# An antibody Fv against a DUF2188 protein

The target is a DUF2188 domain-containing protein, possibly just one domain of it. The site spans a glycine-rich turn, a neighbouring strand bearing lysines, and a nearby loop.

Target sequence: MRKKNQHVTPALGGGWQVKGAGNAKATKVTKTQAEAINIAKSIAKNQKSELFIHNEGGRIRERNSYGNDSYPPKG

Starting heavy and light variable domains: VH: EVQLVESGGGLVQPGGSLRLSCATSGFTFSSYAMSWVRQPPGKALEWLGFIQSGPDGPTTEYSASVKGRFSISRDNSQSILYLQMNTLRAEDSATYYCARVSTSRGAFDYWGQGTSVTVSS VL: DIVMTQSPSSLAVSAGEKVTMSCKSSQSLEAGDGKDYALAWYQQKPGQSPKLLIYWASDRYSGVPDRFTGSGSGTDFTLTINGVQAEDLAVYYCKQHEGPVTFGGGTKLELK

Modelled complex:
Amino acid sequence: MRKKNQHVTPALGGGWQVKGAGNAKATKVTKTQAEAINIAKSIAKNQKSELFIHNEGGRIRERNSYGNDSYPPKG
Amino acid sequence: EVQLVESGGGLVQPGGSLRLSCATSGFTFSSYAMSWVRQPPGKALEWLGFIQSGPDGPTTEYSASVKGRFSISRDNSQSILYLQMNTLRAEDSATYYCARVSTSRGAFDYWGQGTSVTVSS
Amino acid sequence: DIVMTQSPSSLAVSAGEKVTMSCKSSQSLEAGDGKDYALAWYQQKPGQSPKLLIYWASDRYSGVPDRFTGSGSGTDFTLTINGVQAEDLAVYYCKQHEGPVTFGGGTKLELK
Repeated sequence: MRKKNQHVTPALGGGWQVKGAGNAKATKVTKTQAEAINIAKSIAKNQKSELFIHNEGGRIRERNSYGNDSYPPKG
Repeated sequence: EVQLVESGGGLVQPGGSLRLSCATSGFTFSSYAMSWVRQPPGKALEWLGFIQSGPDGPTTEYSASVKGRFSISRDNSQSILYLQMNTLRAEDSATYYCARVSTSRGAFDYWGQGTSVTVSS
Repeated sequence: DIVMTQSPSSLAVSAGEKVTMSCKSSQSLEAGDGKDYALAWYQQKPGQSPKLLIYWASDRYSGVPDRFTGSGSGTDFTLTINGVQAEDLAVYYCKQHEGPVTFGGGTKLELK
């Protein structure tokens, strides 16, 4: 399975988007960040990759790992 | 009061370049993604591109019709959005609008008055 | 890209009439888990810039009169004006943002 880290960012025309790292197109557009996080979490768990959550300003505010401990273990 | 004011339009020859500005006020510009939309005379609206709001400000996206010829940038310290248009063609003749992106509404909630660009020999 | 098709291209109505115009997308505009649609409506009066009317298919923007109603789902969307007034004479555009933003061709509303 090809591993792609997932990003939850503000979307092009508004709303939120789920986007794999390096992809030109979003996987899904959502009305709320919470919806986008749920979708992205499912994808990252399936791919055993990481989830990056951006705030409305575009800065990463949260990072979750679902397959590898590439940093100190969470928790 | 939110205001967007485009400027820099005019007459330009095919193959030429032009830079449009969108001066903004009445909101925290650095917190909003912005977009450019054009409208040829008597025709429909056409989305051109988008620039993210983030402090690194770098993420842009373009329509296929302008990708490689147009670039969007922003100056958050001056609250100005820019559109650099290169290799202009007759079909680029239009009124050009800047628009503010509302993340929560999934829409362009404020638009400028537009600036006219005519590409003609 | 998602193609947005509006119909009719124009129509003329009498003041007070109910107007319905259609916007159809080439792909589903379902956002998230299926309750919202990435579809907005804009009004453009002659000589003016567009103004937002409806977002997320059915939510009315601040200051937009109750006579404007957005509806629809999937690929088929409708803007309804219940009791057209003179100030409603405009071109109406739908816009999707499920993919790269595209607008419909517009529906021009004229008063008889």

Every structure and binding effect here is a computed prediction, and nothing has been measured. Numbering is sequential along each chain. Binder residues are labelled heavy or light, and unlabelled residues belong to the target. Each candidate is built on the best design so far, called the reference.

## CDR-L3 and the glycine turn

The first candidate combines heavy P55→Q, heavy V101→S and light H97→V. The proline packs against target R59, the valine grazes L12, G13 and G14, and the histidine lies against G13 and G14, hydrogen-bonding to the G14 backbone. This variant is predicted to be a weaker binder than the reference. Its placement is uncertain, so no single substitution can be blamed.

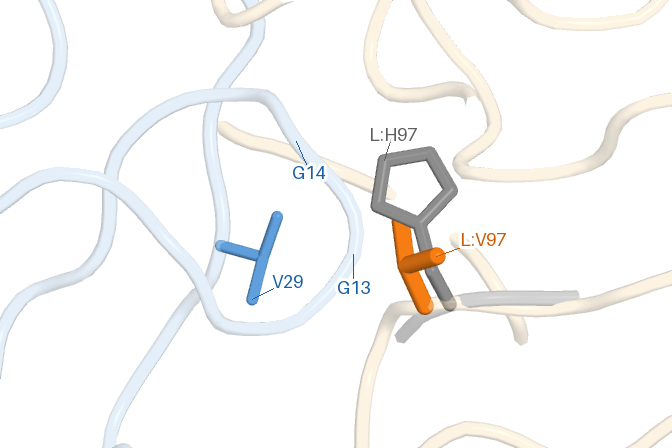
Light H97→V near target G13, G14 and V29, with the old side chain gray, the new one orange and the target blue. Only one of the repeated predictions is pictured each time, with dashes for its possible hydrogen bonds; the text counts only contacts that most of the models share.

Next come light K95→Y and light E98→D. The lysine only brushes G13, and the glutamate K28 and V29. With both made, binding would probably be improved, and this becomes the reference. Light Y95 packs on G13 and hydrogen-bonds to its backbone, while the aspartate only grazes V29. Glycine leaves its backbone exposed, which may suit a flat ring with a hydroxyl, though the pair is not separated.

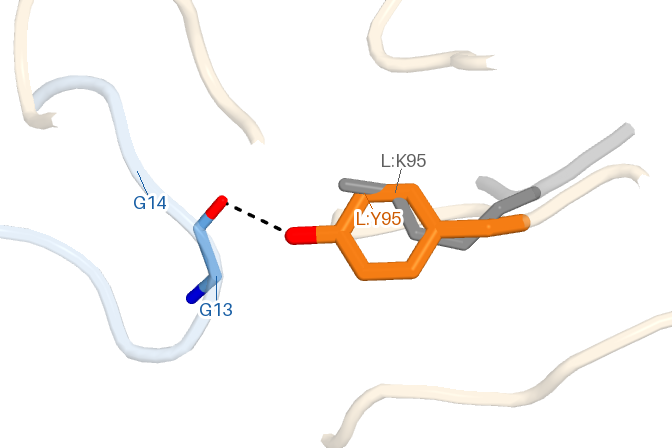
Light K95→Y beside target G13 and G14.

Light Y95→K and light D98→E reverse those substitutions, joined by heavy S102→D at a serine that skims G14 and G15. The modelled bond with the target is weaker than in the reference. No reliable pose emerges, and either the reversal or the new charge by the turn could be responsible.

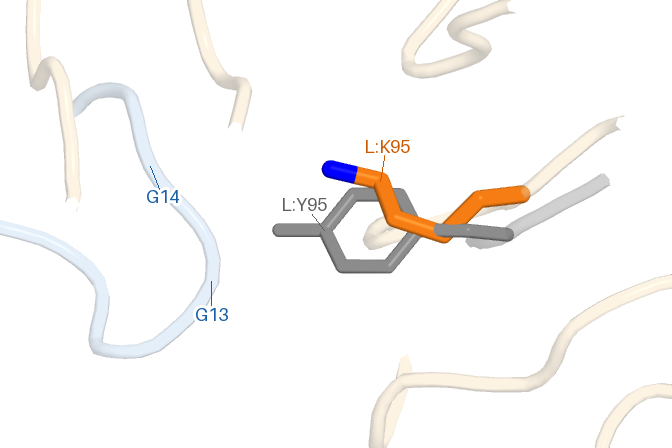
Light Y95→K beside target G13 and G14.

Heavy F108→N and light Y95→Q replace two rings that rest on G13. Judged against the reference, they confer about no change in predicted binding, and are not kept. Neither amide holds a steady contact, so the rings appear dispensable, at least in this combination.

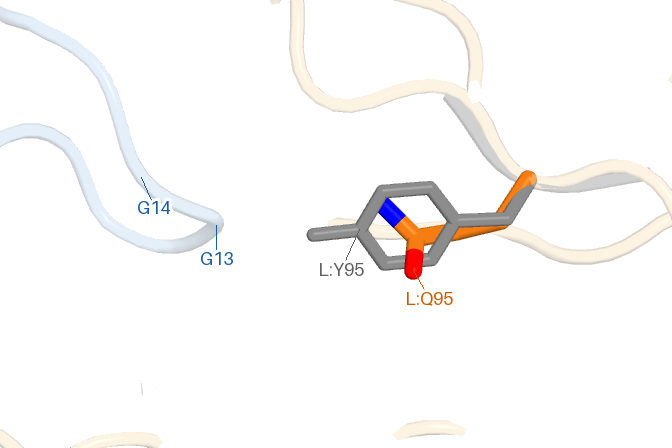
Light Y95→Q beside target G13 and G14.

## Both flanks of the turn

Heavy T103→N, light D36→Q and light Y95→H come together. The threonine packs on G15, W16 and E56 and shares a backbone hydrogen bond with G15. The aspartate forms a salt bridge with K31 but sits near acidic E35, and the tyrosine holds G13. The expected effect on affinity is strongly detrimental. There is no trustworthy pose, though asparagine may be too polar for the patch by W16.

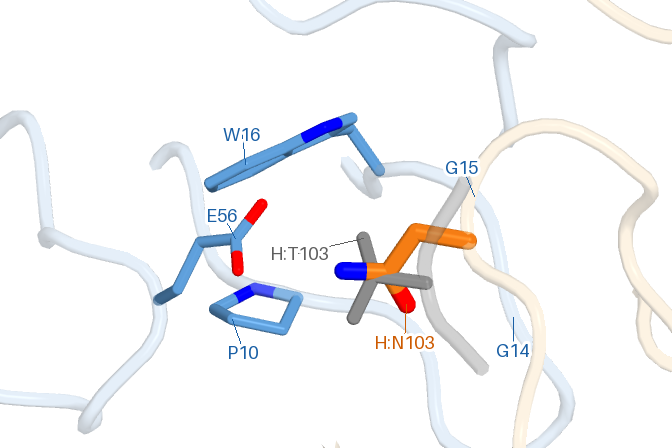
Heavy T103→N among target P10, G14, G15, W16 and E56.

Another candidate carries heavy F108→I, light D36→Y, light D59→Q and light H97→R. The phenylalanine and histidine lie on G13, the histidine also bonds to G14, and both aspartates pair with K31. The predicted interaction loses a great deal of strength against the reference. The model cannot place it confidently, but removing both partners of K31 while adding an arginine is a plausible cost.

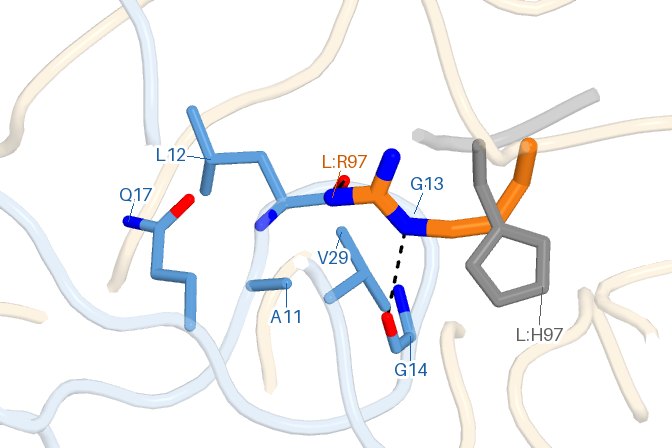
Light H97→R near target L12, G13, G14 and V29.

Heavy F50→V, heavy S53→A, heavy D56→Y and heavy A107→K alter, respectively, packing on A11 and L12, hydrogen bonds to the E56 and G57 backbone, a glancing touch on R59, and a backbone bond with G13. The variant is predicted to be a far weaker binder. Its pose is unresolved; perhaps lysine cannot fit where alanine approaches the turn so closely.

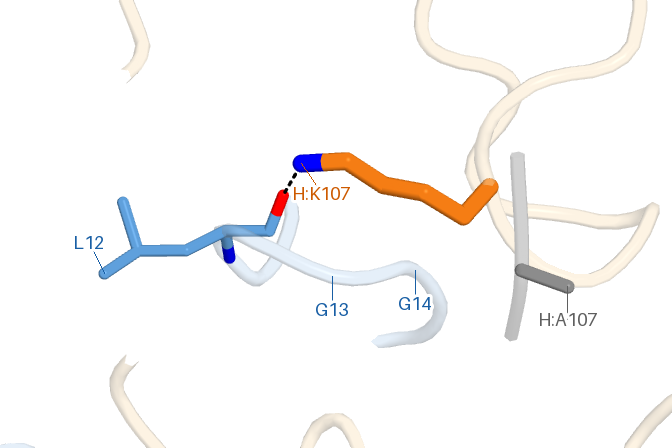
Heavy A107→K beside target L12, G13 and G14.

## CDR-H3 and the patch around W16

Heavy P55→S, heavy T103→P and light H97→P change the residues touching R59, the G15–W16 patch and the G13–G14 pair. Binding would probably be about untouched, so the reference stays. The serine makes no lasting contact, but heavy P103 packs on P10, W16 and E56 and retains the G15 backbone bond. Light P97 covers G13 and G14, with a backbone bond to G13. Gains and losses seem to balance.

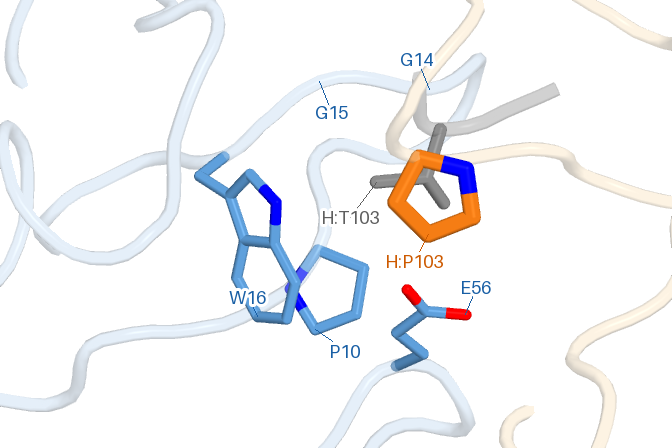
Heavy T103→P among target P10, G14, G15, W16 and E56.

Heavy P55→N and heavy T103→G revisit the proline on R59 and the threonine on G15, W16 and E56. The computed bond is weaker than in the reference. Asparagine finds no steady partner, and glycine keeps only the G15 backbone bond. Since the preceding candidate loses the R59 contact without an overall cost, the missing side chain at heavy 103 is the likelier cause.

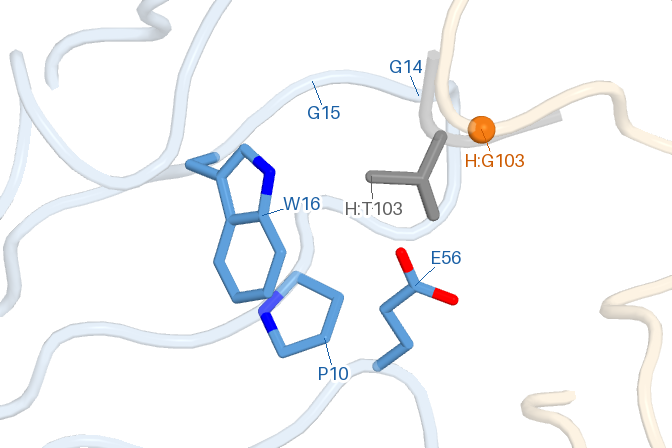
Heavy T103→G among target P10, G14, G15, W16 and E56.

Heavy T103→L, at that same patch, is joined by heavy A33→N and light A57→G, where neither alanine has a steady contact. Together they confer improved predicted binding and become the reference. The leucine packs on P10, G14, G15 and E56, keeping the backbone bond. Heavy N33 packs on L12 and hydrogen-bonds to its backbone, while light G57 remains out of contact. Added nonpolar coverage and the new hydrogen bond may both contribute.

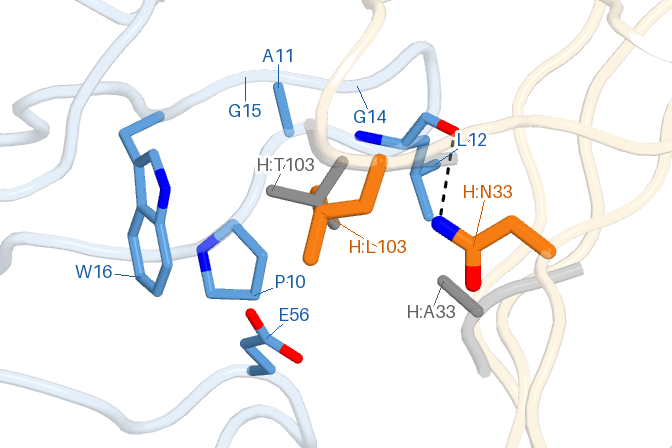
Heavy T103→L and heavy A33→N around target P10, L12, G15, W16 and E56.

Heavy L103→D replaces that leucine, alongside heavy T59→V and heavy G106→I, whose original residues lightly touch L12 and the G13–G15 stretch respectively. The expected effect on affinity is severely detrimental. With no dependable pose, the reasons are guesses: aspartate would face acidic E56, and isoleucine could crowd the turn.

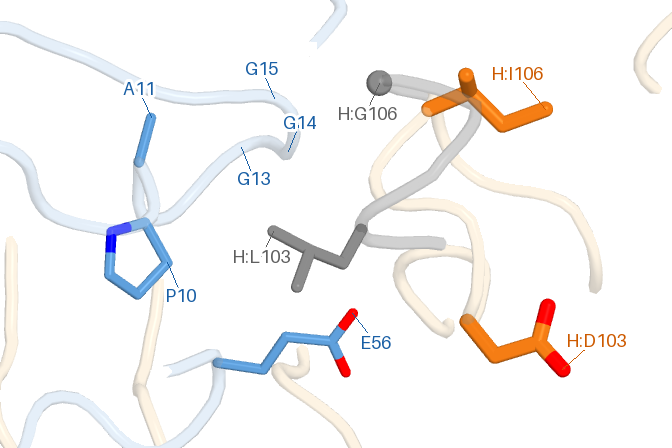
Heavy L103→D and heavy G106→I, laid onto the reference pose near target P10, G13, G14, G15 and E56.

## From L12 across to the lysine strand

Heavy F50→W, heavy Q52→F, light W56→Y and light H97→W each install a different aromatic side chain. Both heavy residues pack on L12, light W56 spans G15, V29, T30 and K31, and light H97 holds G13 and G14. The modelled interaction loses much of its strength. Its geometry is uncertain, but three enlarged side chains may overfill the space around the turn.

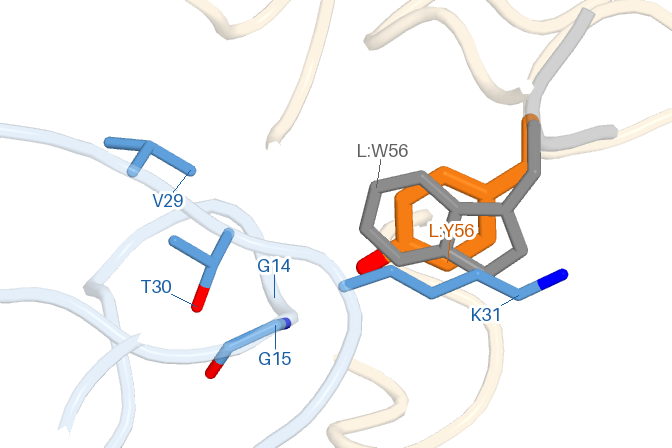
Light W56→Y near target G15, V29, T30 and K31.

Heavy L103→P is paired with light D98→Y. The leucine covers P10, G14, G15 and E56, while the aspartate now makes a salt bridge with K28 and bonds to the V29 backbone. The variant is predicted to be about the same in binding, and is set aside. Proline retains just the G15 backbone bond, and tyrosine packs on V29 and hydrogen-bonds to its backbone, possibly offsetting the lost contacts.

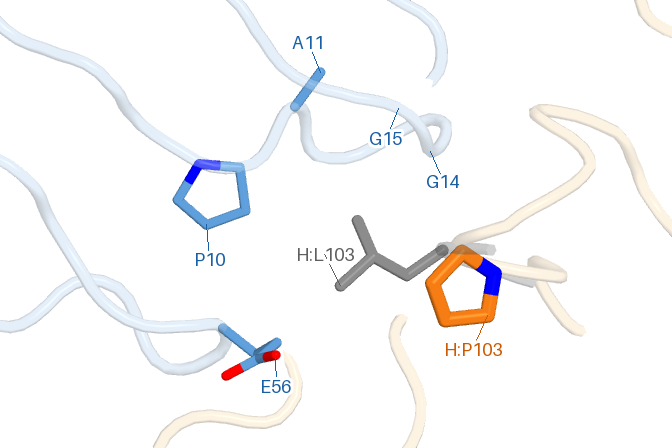
Heavy L103→P among target P10, A11, G14, G15 and E56.

The next candidate has heavy L103→S, light A31→L, light D36→E and light H97→M. Besides the leucine's patch, these affect the alanine's packing on T30 and backbone bond to K31, the K31 salt bridge, and the histidine's bond to G14. Binding would probably be badly compromised. Glutamate keeps the salt bridge, but serine loses the packing, light L31 rests on V29 instead, and methionine packs on G13, G14 and V29 without the hydrogen bond. These losses plausibly add up.

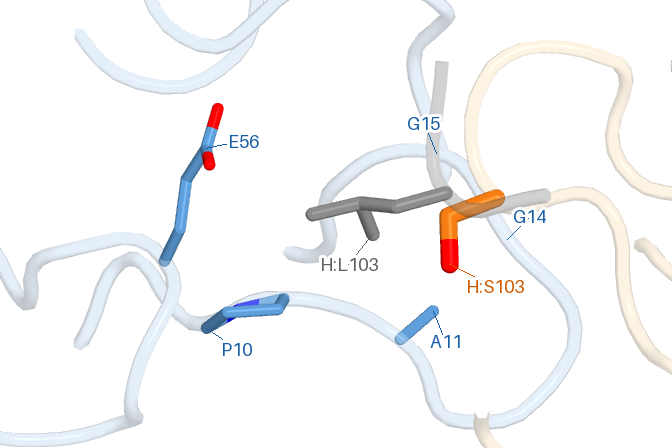
Heavy L103→S among target P10, A11, G14, G15 and E56.

Heavy Q52→N and heavy R105→L accompany light H97→Q and light D98→Y. The glutamine packs on L12, the arginine has no steady contact, the histidine holds G13 and G14, and the aspartate holds K28 and V29. The predicted bond is stronger than in the reference, so all four carry forward. Heavy N52 stays on L12, heavy L105 stays clear, light Q97 preserves the G14 hydrogen bond, and light Y98 packs on V29. The contacts do not clearly explain the gain.

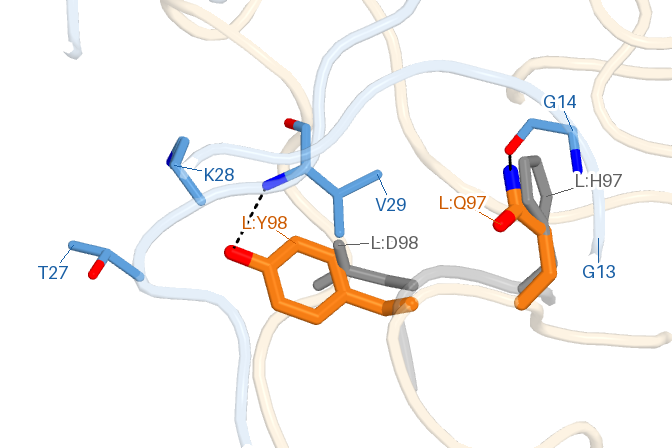
Light H97→Q and light D98→Y near target G13, G14, K28 and V29.

## CDR-L1 beside K31 and E35

Heavy N52→G removes a side chain from L12, light D36→S replaces the aspartate between K31 and E35, and light P100→E changes a proline with no steady contact. Judged against the reference, the trio confers improved predicted binding and is adopted. Serine hydrogen-bonds to K31 without a charge to repel E35, while the glycine grazes target G57 and the glutamate L12. The pose also shifts, with heavy N33 now bonding to the E56 backbone and heavy D56 to R59, so repositioning may matter as much as charge relief.

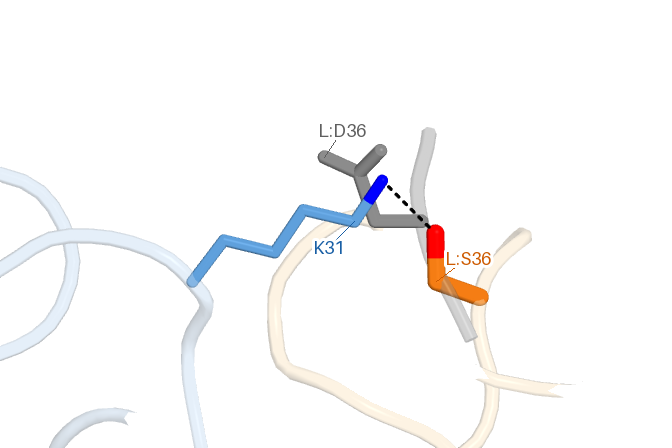
Light D36→S beside target K31.

Heavy A107→N, light G32→Y and light S36→Y enlarge three small residues that hydrogen-bond with G13, V29 and K31, the first two through backbone. The expected effect on affinity is strongly detrimental. Light Y32 reaches E35, N38 and I39, and light Y36 engages T30, K31 and E35. However, the pose moves and the backbone bonds to G13 and V29 disappear, which apparently outweighs the new contacts.

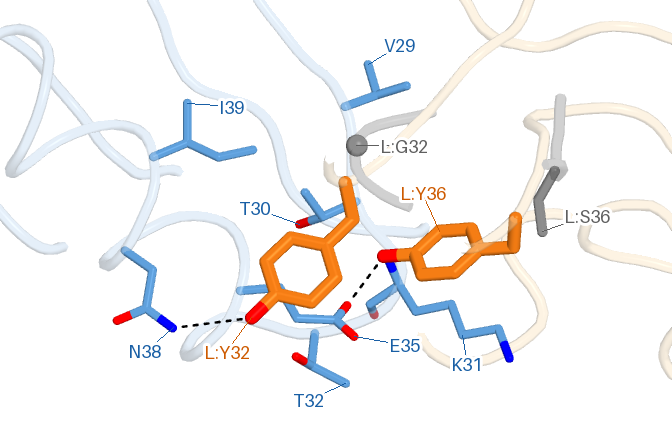
Light G32→Y and light S36→Y near target V29, T30, K31, E35, N38 and I39.

## What the target wants

The best design is the reference that acquires heavy G52, light S36 and light E100. It has a confidently modelled interface and is predicted to bind far better than the start.

Its sequences: VH: EVQLVESGGGLVQPGGSLRLSCATSGFTFSSYNMSWVRQPPGKALEWLGFIGSGPDGPTTEYSASVKGRFSISRDNSQSILYLQMNTLRAEDSATYYCARVSLSLGAFDYWGQGTSVTVSS VL: DIVMTQSPSSLAVSAGEKVTMSCKSSQSLEAGDGKSYALAWYQQKPGQSPKLLIYWGSDRYSGVPDRFTGSGSGTDFTLTINGVQAEDLAVYYCYQQYGEVTFGGGTKLELK

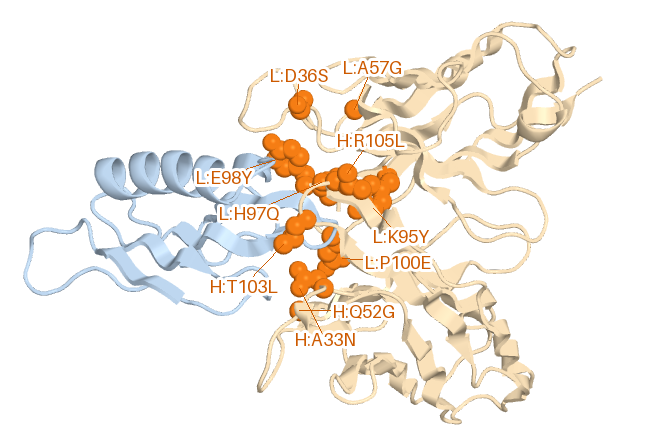
The whole final complex, with the target pale blue, the binder pale orange and side chains that differ from the start as orange spheres.

The predictions favor a close fit around the glycine turn, though every substitution is tested in company. Heavy 103 suits leucine, or proline, facing P10, W16 and E56 with a backbone bond to G15. Heavy W47 and heavy F50 cover L12, and a small heavy A107 bonds to G13. Light 95 suits tyrosine without requiring it, and light 97 suits glutamine or histidine reaching the G14 backbone, with proline tolerated.

Along the strand, they favor light W56 across V29 to K31, tyrosine at light 98, glycine at light 32, and light D59 with a small, neutral light S36 at K31. At the nearby loop, heavy N33 and the CDR-H2 backbone supply hydrogen bonds to E56 and R59.

They disfavor combinations that put glycine, serine, asparagine or aspartate at heavy 103, add bulk at heavy 106, heavy 107 or light 97, strip both aspartates from K31, or trade backbone hydrogen bonds for large side chains reaching toward E35.